A tyrosine on one of the target's helices is the landmark of this site, and the starting nanobody gathers both loop and framework side chains around its ring. The target is a core-binding (CB) domain-containing protein from Xenorhabdus cabanillasii.

Target sequence: MRAAELERNGVSTQNDTEDLTVGDLLHKYLNDPDLGGKAGKTKKYVLNMLLDSDLSKLTLSELSVSHIIEYCKQRRSTGITPSTINHDVSYLTSVLKSAKPIYNIDYVSNPAYEARPLLIQMG

Starting nanobody: QVQLQESGGGLVQAGGSLRLSCAASGNTDGISTYGWYRQAPGKEREFVAAILRGGGELYADSVKGRFTISRDNAKNTVYLQMNSLKPEDTAVYYCASGGFDYWGQGTQVTVSS

Co-folded model of the target and the binder:
């Protein structure tokens, strides 16, 4: 069996990521000495708070733009500014970007990135 | 779920000290990080201090060297020791946890000159 034939027959799909949660990826990122380990204090704090949140319990395939928007609406209701919330979402964007190139997880979606223009428009 | 209750606020003269407590109850097993925030009338709620599961501490620049965050895991309680208080520290102080899902009702701190 040729390598190219095996690769075509064994290609992973998005459904192969449903065992991995947002929390699993956050944990990998935060424990990575070259990425999360070098993050500034504020980024570490935000990512650790996200790790404790209900968002982190979703699988990567479940995570959607609407989940990001709802999380942000709940944050907004506590008096935190939209600008602060949008910066926090940008930290999650960088974590999601690391999935494929750093950890070889077959996940290329970025709902946090897709949500940012909508969050700005909403205020 | 998780309930947070702040206590220890009050009136104090400038230069004085207060110790705030944030008691957590309910299902706290998944909770690793606590934050303190404060909000003065007409202002946005701002970050004050945080403590992570591993004991790492973060402080806003305005409180560094004056405030100390600590935790007692046996009591599920986080403390904010506030020393050298200034009138600009006057605010309602809130604790937050669970990815900002859980907030206390707040405790008033008033610092008079």
């Amino acid at each position: 069996m040729r390598a190219a034939e095996l690769e075509r027959n064994g290609v992973s799909t998005q459904n192969d990521t449903e065992d991995l949660t947002v929390g699993d990826l956050l944990h990998k990122y935060l424990n990575d000495p070259d990425l999360g380990g070098k993050a500034g204090k504020t980024k570490k704090y935000v990512l650790n708070m996200l790790l404790d949140s209900d968002l982190s319990k979703l699988t990567l395939s479940e995570l959607s733009v609407s989940h990001i928007i709802e999380y942000c609406k709940q944050r907004r209701s506590t008096g935190i500014t939209p600008s602060t919330i949008n910066h926090d979402v940008s930290y999650l964007t960088s974590v999601l970007k690391s999935a494929k190139p750093i950890y070889n997880i077959d996940y290329v979606s970025n709902p946090a990135y897709e949500a940012r223009p909508l969050l700005i428009q909403m205020g | 779920q998780v309930q947070l209750q702040e206590s220890g606020g009050g009136l104090v003269q400038a230069g004085g000290s207060l110790r705030l407590s944030c008691a957590a109850s309910g299902n706290t097993d998944g909770i690793s990080t606590y934050g303190w925030y404060r909000q003065a009338p007409g202002k946005e709620r701002e970050f004050v201090a945080a403590i992570l599961r591993g004991g790492g501490e973060l402080y806003a620049d305005s409180v560094k060297g004056r405030f100390t965050i600590s935790r007692d895991n046996a009591k599920n309680t986080v403390y904010l020791q506030m020393n050298s208080l200034k009138p600009e520290d006057t605010a309602v102080y809130y604790c937050a946890s669970g990815g900002f899902d859980y907030w206390g009702q707040g405790t008033q701190v008033t610092v008079s000159s």

All structures here, and all verdicts on whether binding rises, falls or holds, are computed rather than measured. Numbering runs sequentially along each chain, not by an antibody scheme.

That tyrosine is the target's Y45, and the binder's T33, Y37, F47, A50, L58 and F100 all lie against it. We compare each design with the parent, the best design so far.

We begin in the binder's CDR1, with Y to L at position 34 and G to L at position 35. The design scores below the parent. Both original residues only graze the target's Y45, and the variant cannot be docked reliably, so contacts tell us little. The parent stays.

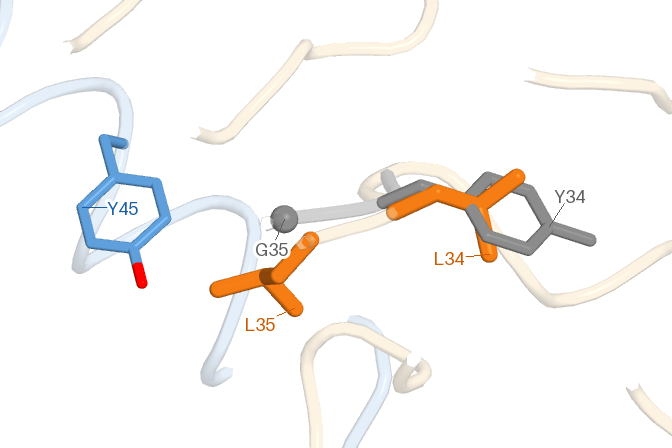
The changes to L at positions 34 and 35 near Y45, with old side chains gray, new ones orange and target residues blue. Only one of the repeated predictions is pictured each time, with dashes for its possible hydrogen bonds; the description keeps to bonds found in a majority of the models.

Next come T to I at position 33 and G to R at position 98, in CDR3. Predicted binding is reduced. The parent's T33 rests on the target's Y45 and M49, while G98 skims M49, D52 and S53. No dependable pose emerges; either larger side chain might crowd this patch.

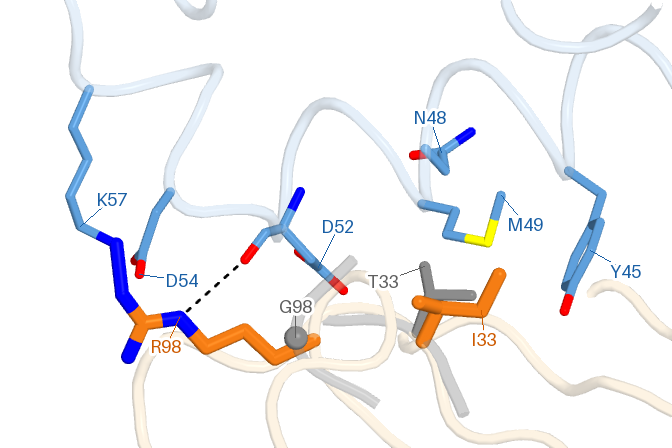
T to I at position 33 and G to R at position 98, with target Y45, M49 and D52.

L to F at position 58, in CDR2, scores below the parent. The leucine lies against the target's K41 and Y45. With phenylalanine the placement is uncertain, perhaps because a rigid ring needs more room.

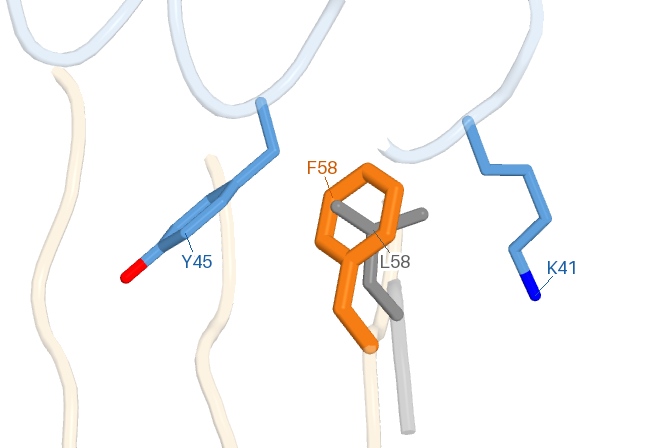
L to F at position 58, with target K41 and Y45.

With L to M at position 58, predicted binding is also reduced, and the pose is again unresolved. Methionine is flexible and similar in size, so leucine's particular shape may matter more than hydrophobicity alone.

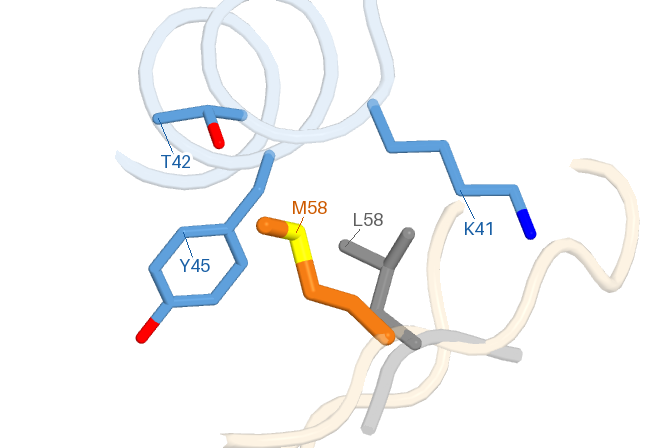
L to M at position 58, with target K41, T42 and Y45.

Back in CDR1, S to Y at position 32 scores above the parent. Both residues make a backbone hydrogen bond to the target's D52. Elsewhere, the binder's R53 now touches L51, and its D101, which sits near the like-charged D54, loses a hydrogen bond to that residue's backbone. The ring itself adds no steady contact, so the benefit may come from a small shift in seating. Y32 is carried forward.

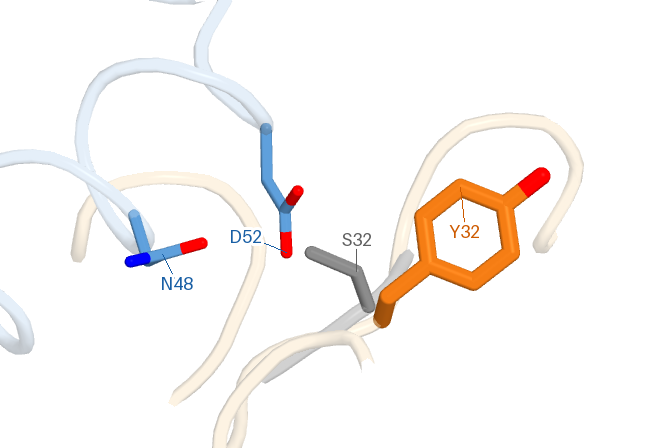
S to Y at position 32, with target N48 and D52.

Now take A to I at position 50, in CDR2, with F to D at position 100, in CDR3. The design scores far below the parent and has no reliable pose. The parent's A50 touches the target's Y45, and F100 covers Y45, M49 and R75. We cannot separate added bulk from a lost ring.

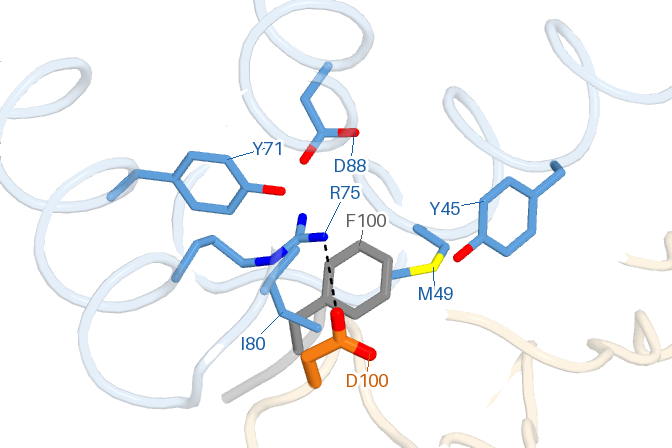
F to D at position 100, with target Y45, M49, Y71 and R75.

Pair L to I at position 58 with F to D at position 100, and predicted binding is sharply reduced. Both original side chains lean on the target's Y45, so altering them together may unsettle that packing, though there is no trustworthy pose to check.

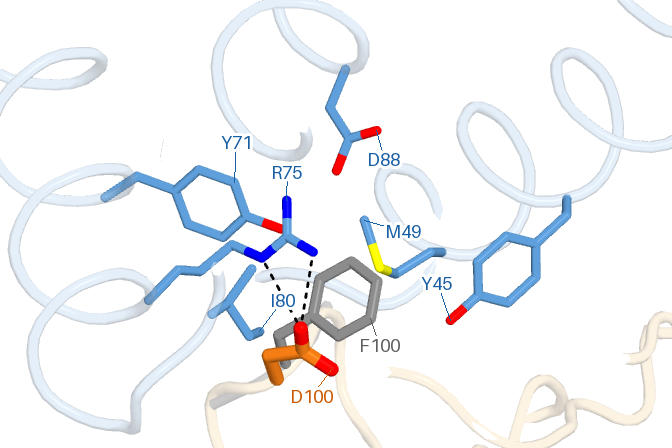
F to D at position 100, among target residues including Y45, M49 and R75.

The next design has T to V at position 33 and G to D at position 56, in CDR2. Predicted binding is improved. Valine is shaped like threonine but lacks the hydroxyl, and it keeps the packing on the target's Y45, N48 and M49 and the backbone bond to D52. Where glycine had no lasting contact, D56 forms a salt bridge with the target's K44.

The binder's Y32 also settles against N48 and H27, hydrogen bonding to the histidine, while its E44, R45 and R53 give up some packing. Either change could be responsible for the gain, and both are kept.

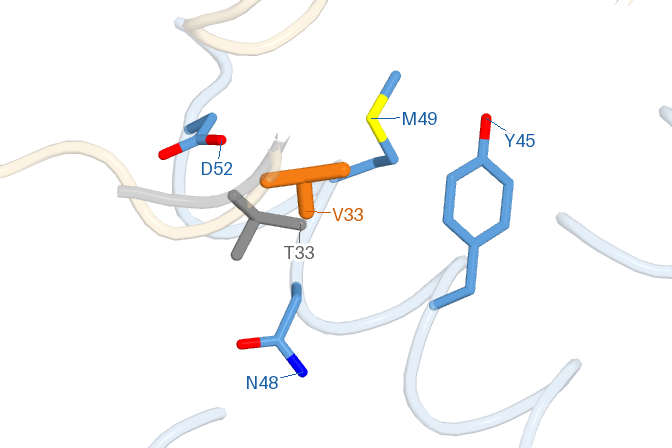
T to V at position 33, with target Y45, N48, M49 and D52.

Then we have D to S at position 29, in CDR1, with F to D at position 100. This design scores above the parent. Position 29 has no steady contact before or after. F100 was lying against the target's M49, Y71, R75 and T78; aspartate keeps M49 and forms a salt bridge with R75.

That charge pairing plausibly helps, although S29 may contribute too. The earlier designs with D100 had other companion changes and another parent, so context seems to matter. This becomes the parent.

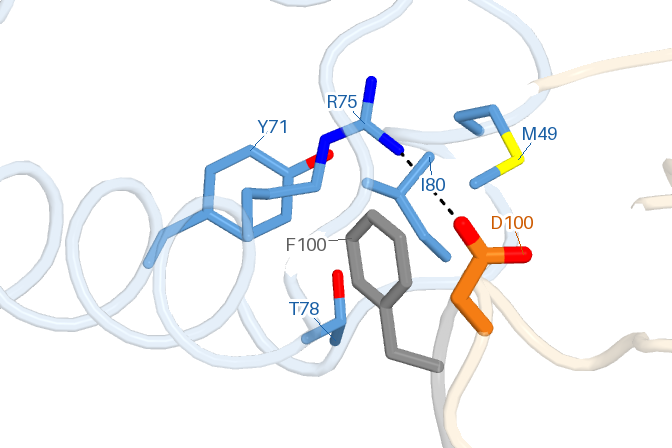
F to D at position 100, with target M49, Y71, R75 and T78.

Predicted binding is greatly reduced by A to I at position 50 with E to T at position 57. In the parent, A50 meets the target's Y45 and E57 just brushes K41. With no credible pose for the variant, either change could be the cause.

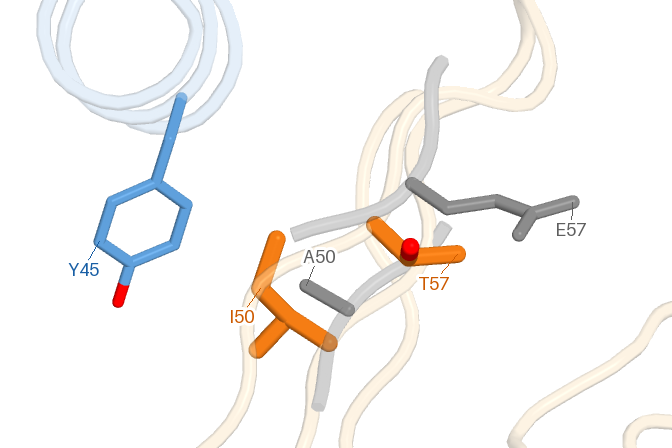
A to I at position 50 and E to T at position 57, with target Y45.

A to I at position 50 with G to D at position 54, both in CDR2, scores far below the parent. Here we can inspect a pose. Isoleucine still touches the target's Y45, the binder's previously unengaged position 54 gains a salt bridge to K44, and its G99 adds a backbone bond to D52. But the binder's F47 leaves Y45, L52 leaves N48 and L58 leaves K41. The larger residue may be propping the surfaces apart, at a cost the new bonds do not repay.

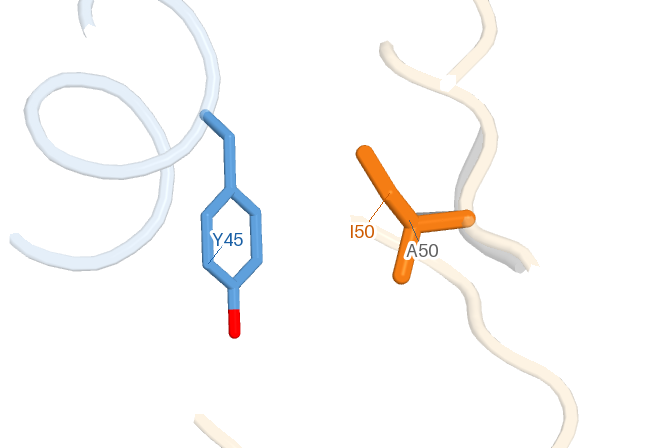
A to I at position 50, beside target Y45.

With V to L at position 33 and D to E at position 100, predicted binding is heavily reduced. Each change keeps the chemistry and adds a carbon. The pose is undetermined, but the fit of V33 against the target's Y45, N48 and M49, or the D100 bridge to R75, may depend on length.

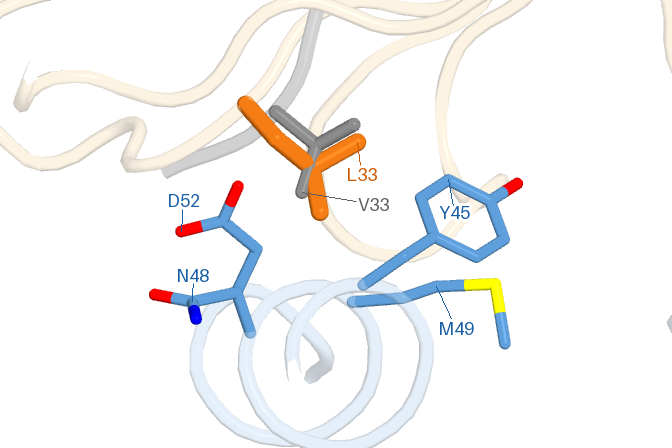
V to L at position 33, with target Y45, N48, M49 and D52.

G to V at position 98 scores below the parent. Glycine hardly reaches the target's D52, whereas valine packs against M49 and R75. However, the binder's D100 now presses on D52, bringing negative charges together. That repulsion may outweigh the added packing.

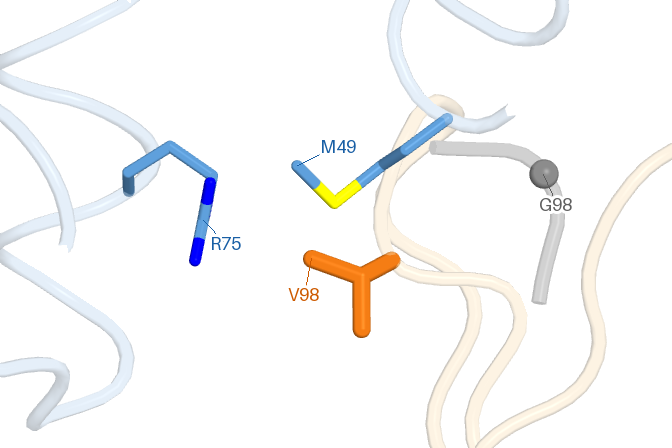
G to V at position 98 with target M49 and R75, the old binder laid onto the new pose.

Combine A to I at position 50 with G to V at position 98, and the design falls far below the parent. Small residues beside the target's Y45 and D52 both grow, and crowding could explain why no convincing pose appears.

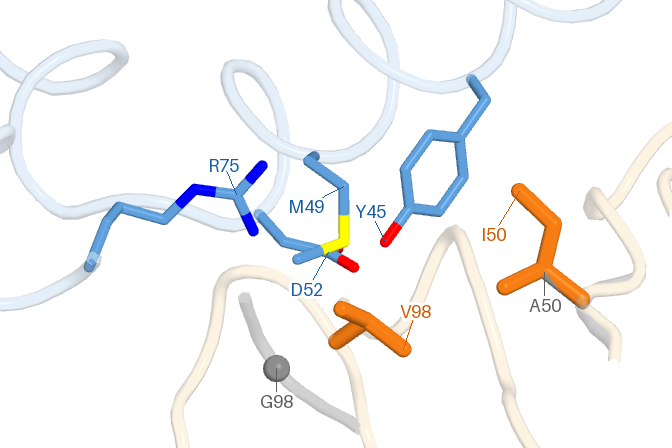
A to I at position 50 and G to V at position 98, laid onto the parent's pose, with target Y45, M49, D52 and R75.

For L to I at position 58 with G to N at position 98, predicted binding is much reduced and the docking is unclear. Moving the branch point could spoil the fit against the target's K41 and Y45, or CDR3 may need glycine's flexibility near D52.

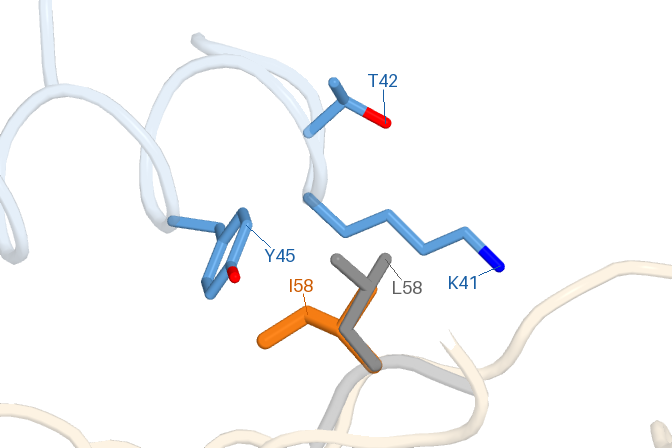
L to I at position 58, with target K41, T42 and Y45.

A to I at position 50, on its own, scores far below the parent, with no settled pose. So this change is enough for a large loss, consistent with every design that contains it. The likely reason is that the space against the target's Y45 suits a methyl group but not a branched chain.

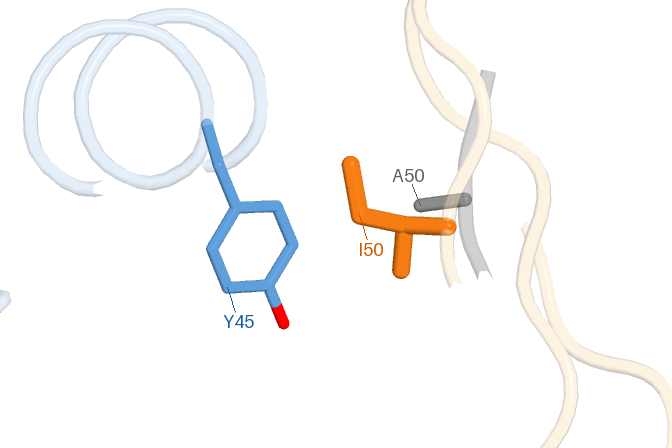
The single change of A to I at position 50, with target Y45.

With Y to R at position 32 and D to I at position 100, predicted binding is reduced. Arginine keeps tyrosine's hydrogen bonds and its packing on the target's N48, L51 and D52, but no longer packs on H27. Isoleucine touches R75 without pairing with its charge, and leaves M49. The binder's V33 also loses M49, L52 loses N48, and D56 loses its bridge to K44. A new bridge from the binder's E44 to the target's R76 apparently cannot compensate.

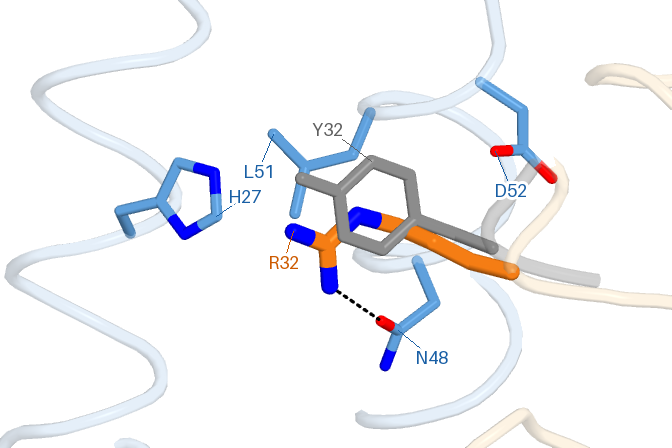
Y to R at position 32, with target H27, N48, L51 and D52.

V to K at position 33 with L to S at position 58 scores far below the parent. One change puts a charge against the target's Y45 and M49; the other strips hydrophobic surface from K41 and Y45. Either could hurt, and no firm pose tells us which.

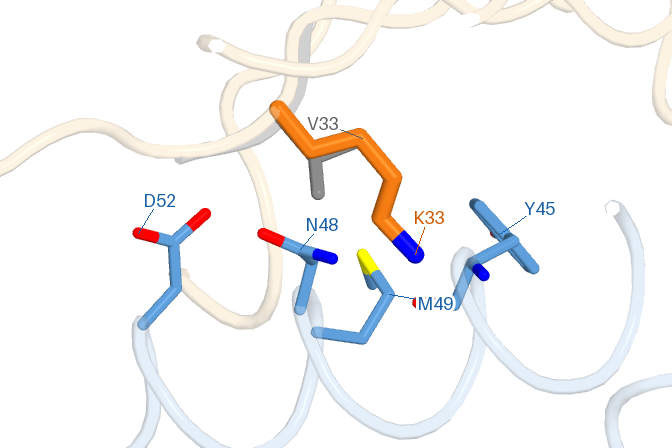
V to K at position 33, laid onto the parent's pose, with target Y45, N48, M49 and D52.

The best design overall carries S29, Y32, V33, D56 and D100. It scores far above the start, and its predicted interface is moderately confident.

Final sequence: QVQLQESGGGLVQAGGSLRLSCAASGNTSGIYVYGWYRQAPGKEREFVAAILRGGDELYADSVKGRFTISRDNAKNTVYLQMNSLKPEDTAVYYCASGGDDYWGQGTQVTVSS

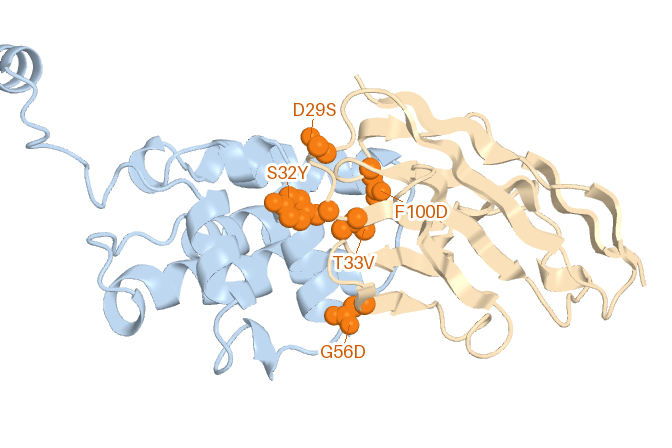
The final complex, target pale blue and binder pale orange, with side chains that differ from the start as orange spheres.

So what does this target want? The predictions favor a close fit around its Y45: alanine at binder position 50, leucine at 58 and a compact valine at 33, supported by F47, L52 and a hydrogen bond from Y37. They favor tyrosine at 32, reaching the target's H27, with the backbone at 32 and 33 bonded to D52. They also favor aspartates at 56 and 100, facing the target's K44 and R75, though neither was tested alone.

They disfavor isoleucine at 50, every replacement tried at 58, and filling in the glycine at 98, especially if that brings an acid against the target's D52. Longer side chains at 33 also look risky, though each came with another change. In these models, an extra contact is a poor trade when it disturbs the fit around Y45.